Substitutions in a minibinder against a bacterial SET domain protein

The target is a bacterial SET domain-containing protein.

Target sequence: MRKSKFTPGGFDLAVKKARAGRGLFAQETIPKGVCIIEYVGRTLTAKEEETSRSRYLFEVTKKKTIDGWNKRNTARYINHSCRPNCEIEIRKKRVFVMSKRKIQPGEELGYNYGKSYFDSFLKPIGCRCLKCMPEKEWKKVSAKLKRKKKKA

Starting binder: MSPLERARERLEREGRSNKAARYGAILVDIAIRRGIEKSEEEAEEMYLLALENGRKFAESKDRPVIPPQ

Here is the predicted structure of the unmutated complex.
Amino acid sequence: MRKSKFTPGGFDLAVKKARAGRGLFAQETIPKGVCIIEYVGRTLTAKEEETSRSRYLFEVTKKKTIDGWNKRNTARYINHSCRPNCEIEIRKKRVFVMSKRKIQPGEELGYNYGKSYFDSFLKPIGCRCLKCMPEKEWKKVSAKLKRKKKKA
Amino acid sequence: MSPLERARERLEREGRSNKAARYGAILVDIAIRRGIEKSEEEAEEMYLLALENGRKFAESKDRPVIPPQ
Repeated sequence: MRKSKFTPGGFDLAVKKARAGRGLFAQETIPKGVCIIEYVGRTLTAKEEETSRSRYLFEVTKKKTIDGWNKRNTARYINHSCRPNCEIEIRKKRVFVMSKRKIQPGEELGYNYGKSYFDSFLKPIGCRCLKCMPEKEWKKVSAKLKRKKKKA
Repeated sequence: MSPLERARERLEREGRSNKAARYGAILVDIAIRRGIEKSEEEAEEMYLLALENGRKFAESKDRPVIPPQ
């Protein structure tokens, strides 16, 4: 049986603190053009989606949404990036995270959440991805956040 | 609760019957996670922006993913 392009490669990944809260980080080199992980979860109908309070909904089609709330869905920790190293491939109503380029150990995985999401929810308060917020600026923001936590 | 946390609860309540409020809560939730502090007036402004942007997002035809993180 031939191995599918969309078979997750079993790469070592770690959930760690990131600029946007938590993120998913490569712990080994990931080659370009491979499947890293699948976004998994219970399939919701459009009706179930209308009443769901889950924060991990992934719209596969207009009538099919995956609820990735389960902790086994490690892909839920992948944050938005305006210059992503990953991309989403949807095939047979399943959602796969593919590498767009070679990824080094220690890099945070990211994919583009889409223009509508960015314009609606990230742009108004500032996107924290590496493209939008250079490391020098992030260090200043991070230091201020530590001081505020100490006061609380 | 902070002014933003009150706005978040308001959007959650309204979101039970209003997609604009349900999606709009994403904006306020991100602000809270980042430790952003707002006055009552600023939180009201963010609440109104959240409703408008939640409406735009709900009407969008190019939204493939809605993760909170």

All structures and binding effects described here are computed, and none is measured.

Variant 1. D62N removes the charge from a binder loop residue that hydrogen-bonds to target S116. The annotation reads: probably a neutral change. N62 finds no lasting contact, which suggests that the original bond contributes little. The starting design remains the incumbent.

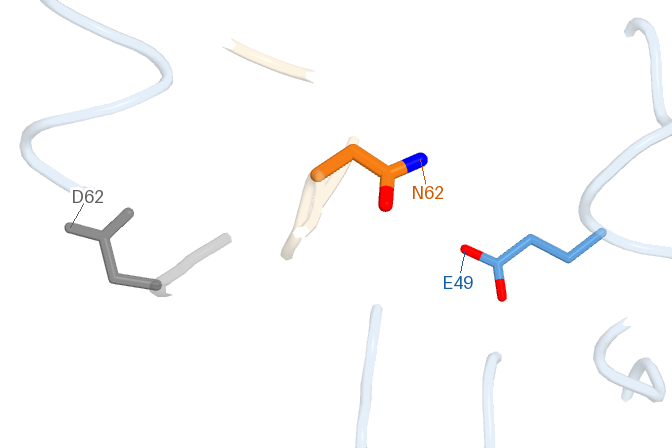
D62N near target E49, with the old binder overlaid on the new pose, the old side chain in gray, the new in orange and the target in blue. The close-ups each come from a single predicted structure, whose polar contacts are dashed; the text follows the consensus of the predictions, so the two can differ.

Variant 2. R22S/Q69N shortens two binder side chains. R22, in helix 2, lies against target E50 and hydrogen-bonds to its backbone, while the terminal Q69 bonds to target Y56. Grafting the pair onto the incumbent leaves its predicted grip about the same. Both replacements only graze the target, so neither original contact seems essential here. The incumbent stays.

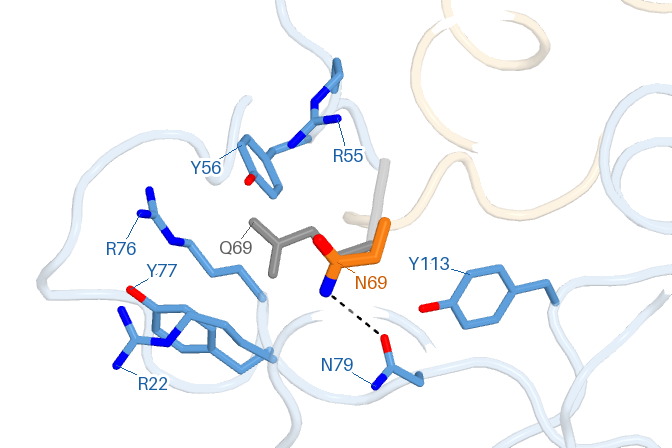
Q69N among target R22, R55, Y56, R76, Y77, N79 and Y113.

Variant 3. F57A removes an aromatic ring from binder helix 3, where it rests on target S116, Y117 and F121. Put simply, the binder is predicted to stick less tightly. A57 reaches only F121, and binder D62 loses its bond to S116. Since variant 1 tolerates losing that bond, the missing ring packing is the likelier cause. F57 is retained.

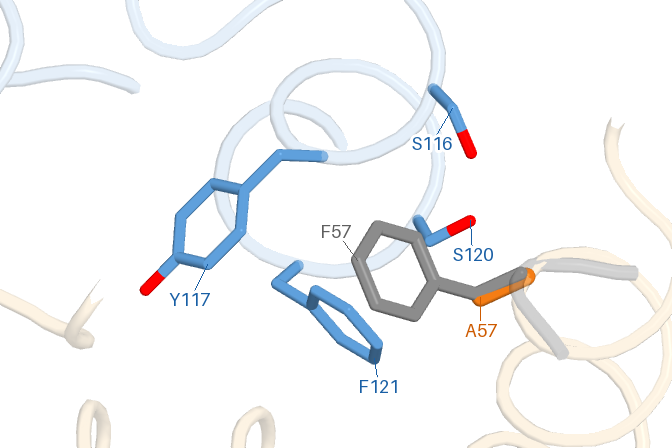
F57A beside target S116, Y117, S120 and F121.

Variant 4. P64R/P68R replaces two prolines in the binder's tail. P64 makes a backbone hydrogen bond with target E59, and P68, in the binder's strand, sits against target Y56. The pair is likely an improvement and becomes the incumbent. R64 keeps the backbone bond and R68 lies against target R55, while binder D29 loses its salt bridge to R55. These contacts do not explain the gain. Removing proline's constraints may help the tail follow the target's strand, but neither substitution can be credited alone.

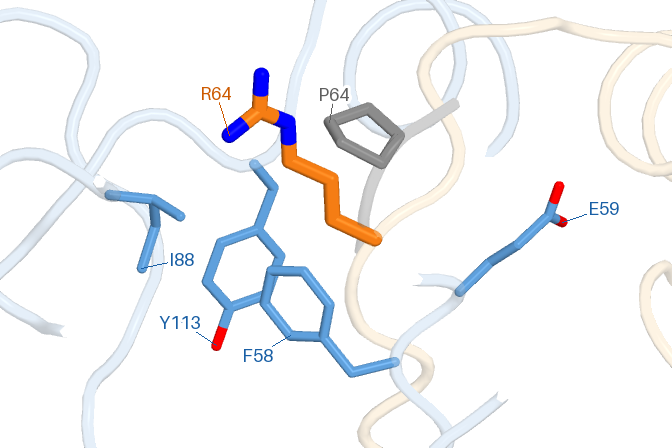
P64R with target F58, E59, I88 and Y113.

Variant 5. I26V/R34Y alters binder helix 2. I26 touches target F121. R34 rests on target I125 and R128 and bonds to the backbone of I125 and G126, placing its positive charge near that of R128. The verdict: probably a better binder, and the new incumbent. V26 contacts target Y117 and F121, and Y34 lies against A20, I125 and R128, with a backbone hydrogen bond to R128. Binder I30 also gains packing on F121 and L122. Relieved repulsion and a snugger hydrophobic fit are both plausible reasons.

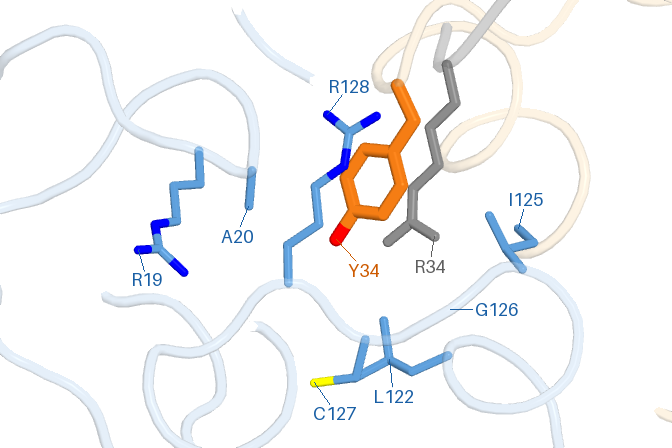
R34Y with target R19, A20, L122, I125, G126 and R128.

Variant 6. R16Q/V65K changes a helix 1 arginine near the like-charged target R53, and a tail valine nestled against target F58, Y111 and Y113. Adding these to the incumbent has little effect on its modelled grip. Q16 only brushes R53, and K65 only brushes F58. Reduced repulsion could offset lost packing, or both could be minor. Neither substitution is kept.

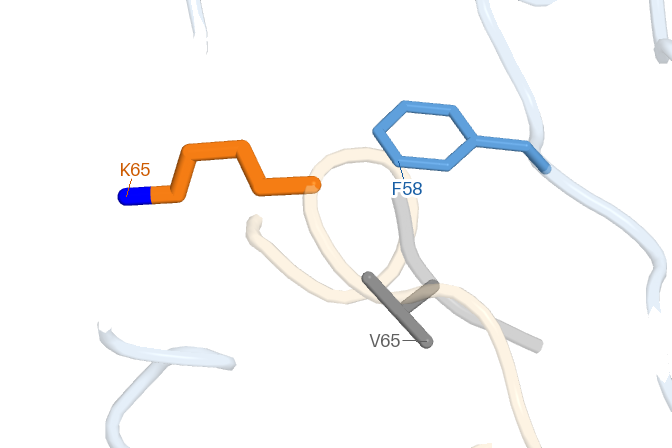
V65K beside target F58, with the old binder overlaid on the new pose.

Variant 7. R22N replaces a binder arginine that now forms a salt bridge and a backbone hydrogen bond with target E49. In short, the binder is expected to stick about as before. N22 just reaches target S52, and binder K19 also loses its bridge to E49. As in variant 2, this polar patch appears to add little. The incumbent stands.

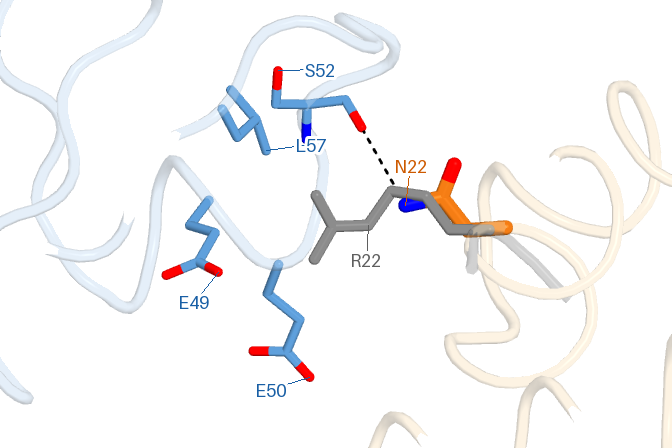
R22N near target E49, E50, S52 and L57.

Variant 8. K19P/I30L returns to helix 2, where K19 bridges to target E49 and touches E50, and I30 fits against target F121, L122 and I125. The pair is likely a wash and is not adopted. P19 has no stable contact, and L30 keeps only F121. Leucine preserves the hydrophobic character, which may be enough despite the thinner packing.

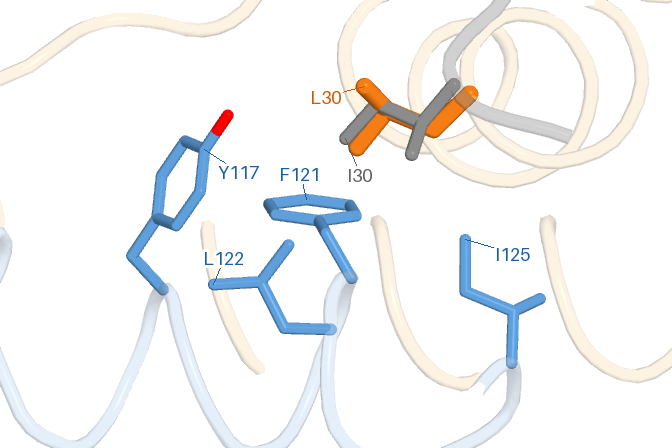
I30L with target Y117, F121, L122 and I125.

Variant 9. D62G strips away a binder side chain that now bonds to target S116 and to the backbone of K115 and S116. This is marked as probably neutral. G62 makes no persistent contact, reinforcing the lesson of variant 1: these bonds may repay little more than the cost of displacing water. The incumbent is unchanged.

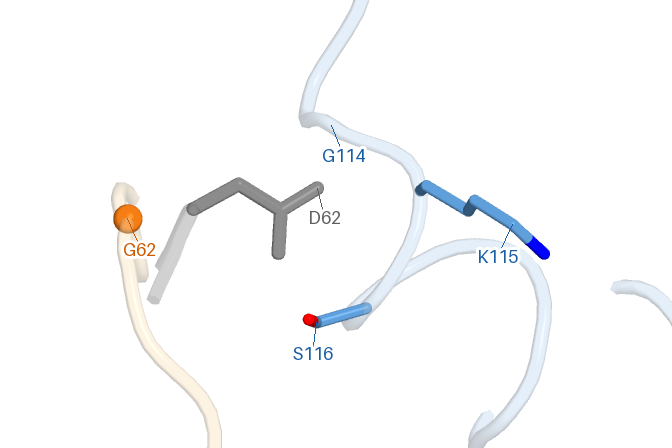
D62G beside target G114, K115 and S116.

Variant 10. V65A/P67L trims the tail valine that contacts target F58, Y111 and Y113, and replaces a strand proline touching target F121. Grafted onto the incumbent, the pair leaves the computed grip roughly level. A65 retains only F58. L67 lies against target Y56, N79 and Y113 and makes a backbone hydrogen bond with Y117. Gains and losses may cancel, and the variant is set aside.

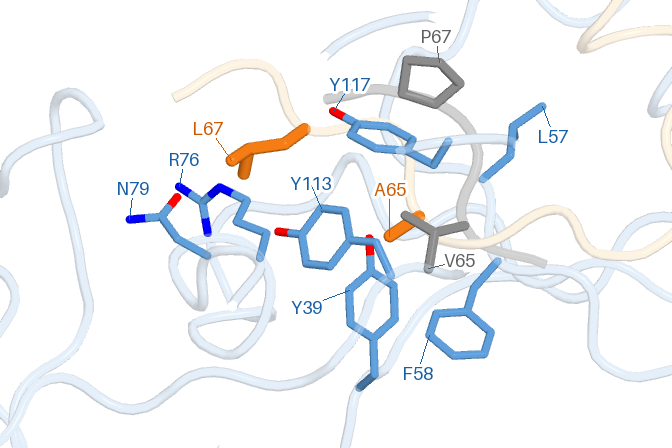
P67L and V65A with target L57, F58, N79, Y113 and Y117, the old binder overlaid on the new pose.

Variant 11. R8W/R33V replaces binder R8, in helix 1 with no steady target contact, and R33, in helix 2 and grazing target A20. Simply put, predicted binding hardly moves. W8 stays clear of the target and V33 only skims A20 and G21, so both positions seem peripheral in this pose. The incumbent stays.

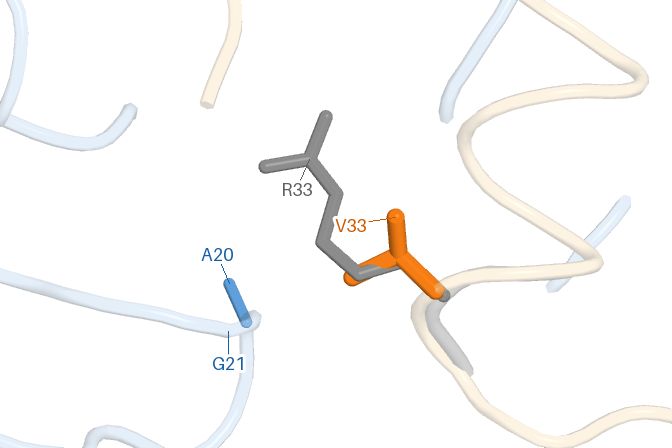
R33V near target A20 and G21.

Variant 12. P67L alone replaces the strand proline touching target F121, this time with V65 intact. It is likely an improvement and becomes the incumbent. L67 packs against target L57 and pairs with it backbone to backbone. Leucine has the amide hydrogen that proline lacks, which plausibly suits strand pairing. In helix 2, binder K19, R22 and Y23 also gain contacts with target E49 or E50. The contrast with variant 10 suggests that V65A masks the benefit, perhaps by changing how the tail sits.

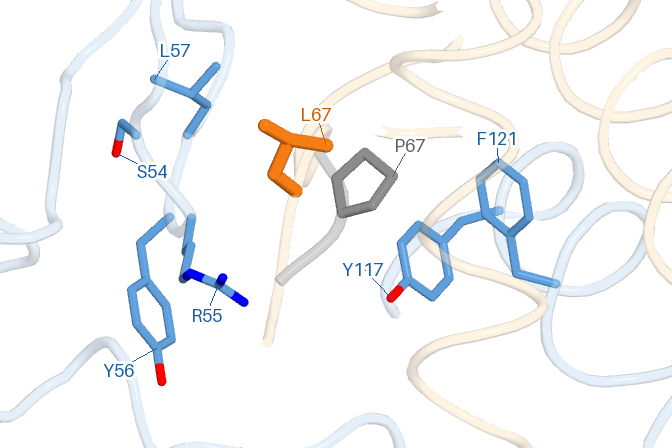
P67L with target R55, Y56, L57, Y117 and F121.

Variant 13. R22H/G35F changes binder R22, which now bridges to target E49, rests on E49 and E50, and bonds to the backbone of E49 and S52. It also enlarges a loop glycine grazing target L145 and K148. The annotation: probably a worse binder, so it is dropped. H22 only brushes target S52 and R53, while F35 settles against L145 and K149. R22 may matter more in this incumbent than earlier, or the loop may need glycine's flexibility.

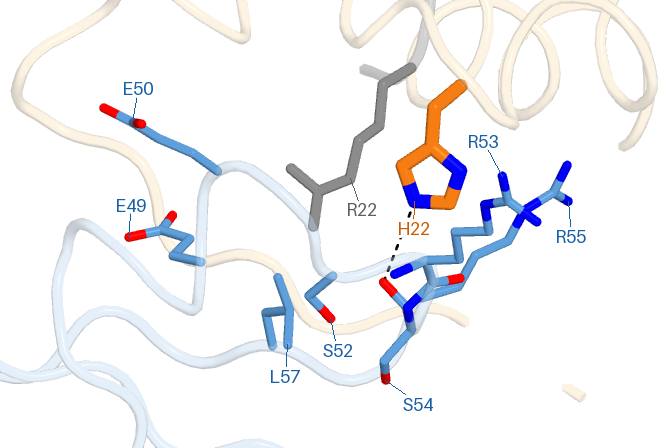
R22H with target E49, E50, S52, R53 and R55.

Variant 14. V26F/S60Y puts aromatic rings at binder V26, which contacts target Y117 and F121, and at the loop residue S60, which skims target S116. Grafting them on is predicted to loosen the grip. F26 contacts target R55 and F121 but not Y117, and Y60 rests on S116. Binder R22 loses its bridge to E49, so the added bulk may displace helix 2, though either ring could be responsible. The incumbent holds.

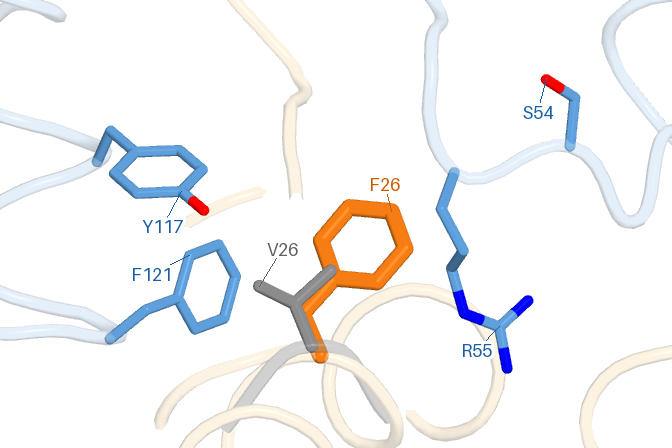
V26F among target S54, R55, Y117 and F121.

Variant 15. L27W/E37N alters a helix 2 leucine lying on target F121, P124 and I125, and a loop glutamate grazing target K148. Put plainly, the binder is expected to stick less tightly. W27 bonds to the backbone of F121 and keeps F121 and P124, but loses I125, while binder Y23 lets go of target E49. N37 still grazes K148. Tryptophan may be too large, or the lost negative charge near K148 may matter. Both are discarded.

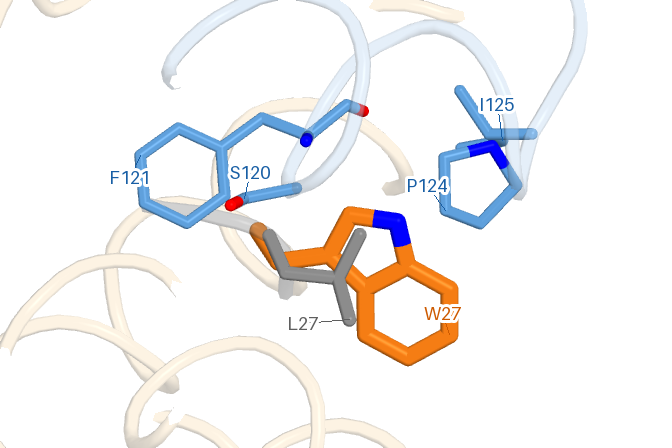
L27W with target S120, F121, P124 and I125.

Variant 16. R22Y/E37L removes the charges from binder R22, engaged with target E49, E50 and S52, and from E37, at the edge of target K148. This is likely a setback and is not kept. Y22 retains only the bond to the E49 backbone, binder K19 and Y23 lose polar contacts with the same acidic patch, and L37 still brushes K148. The result echoes both variants 13 and 15, so either position could account for it.

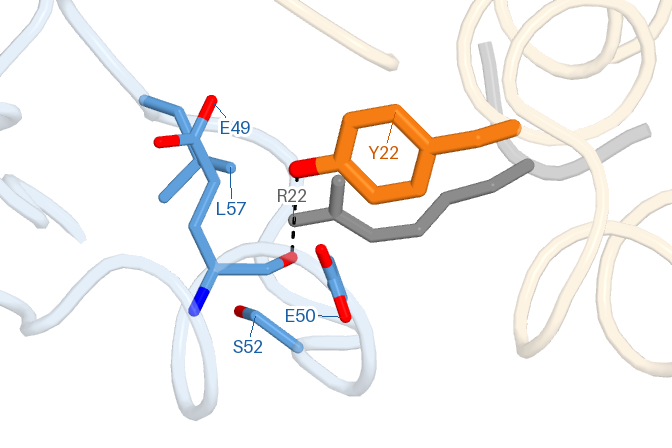
R22Y near target E49, E50, S52 and L57.

Variant 17. D62E/I66L makes two conservative swaps. Binder D62 bonds to target K115 and S116, while I66 contacts target E49, L57 and E59 and pairs with the backbone of L57. The note here: probably a neutral change. E62 keeps a bond to S116, and L66 reproduces the isoleucine's contacts, which presumably explains the tolerance. The incumbent stays.

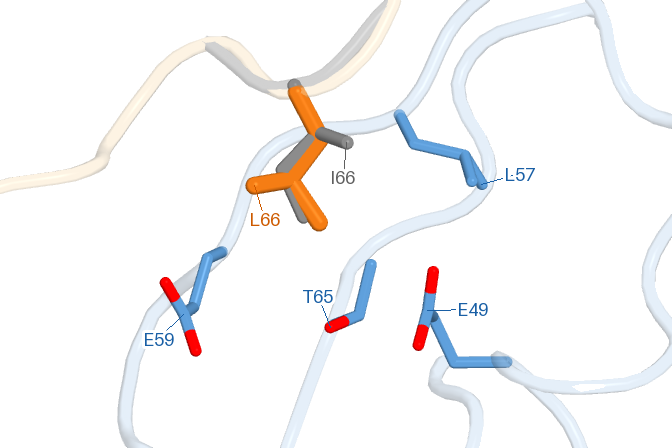
I66L with target E49, L57, E59 and T65.

The best design overall is variant 12, carrying I26V/R34Y/P64R/P67L/P68R. It is predicted to bind far better than the starting design, with a confidently modelled interface.

Final binder: MSPLERARERLEREGRSNKAARYGAVLVDIAIRYGIEKSEEEAEEMYLLALENGRKFAESKDRRVILRQ

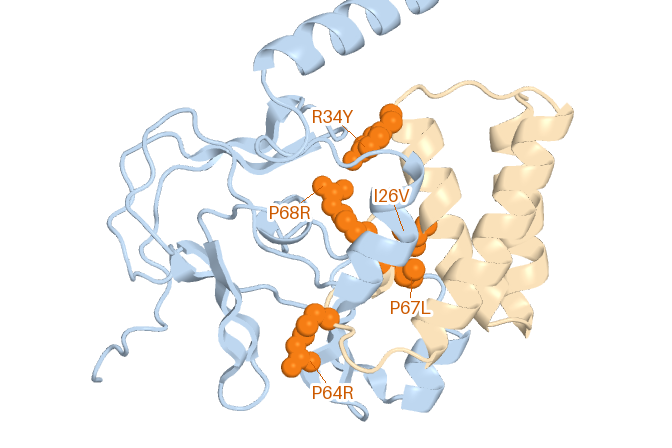
The final complex, with the target in pale blue, the binder in pale orange and the side chains that differ from the start as orange spheres.

The predictions favor a binder that covers the target's hydrophobic surface from Y117 to I125. That means an aromatic ring at binder position 57, moderately sized aliphatic residues at 26, 27 and 30, and tyrosine at 34 beside target R128. They also favor a tail that pairs with the target's strand from R55 to E59, with valine at 65, isoleucine or leucine at 66, and leucine at 67. Arginines at 64 and 68 are favored as a pair, and in the final model R68 bonds to target N79 and to the backbone of R22, R76 and Y77.

Binder position 62 tolerates every replacement tried, and 8, 16, 33 and 69 appear permissive in the settings tested. The clearest things to avoid are alanine at 57 and proline at 67. Bulky rings at binder 26, 27, 35 or 60, and replacing R22 or E37 in the final design, also merit caution, although those predicted losses all come from paired substitutions.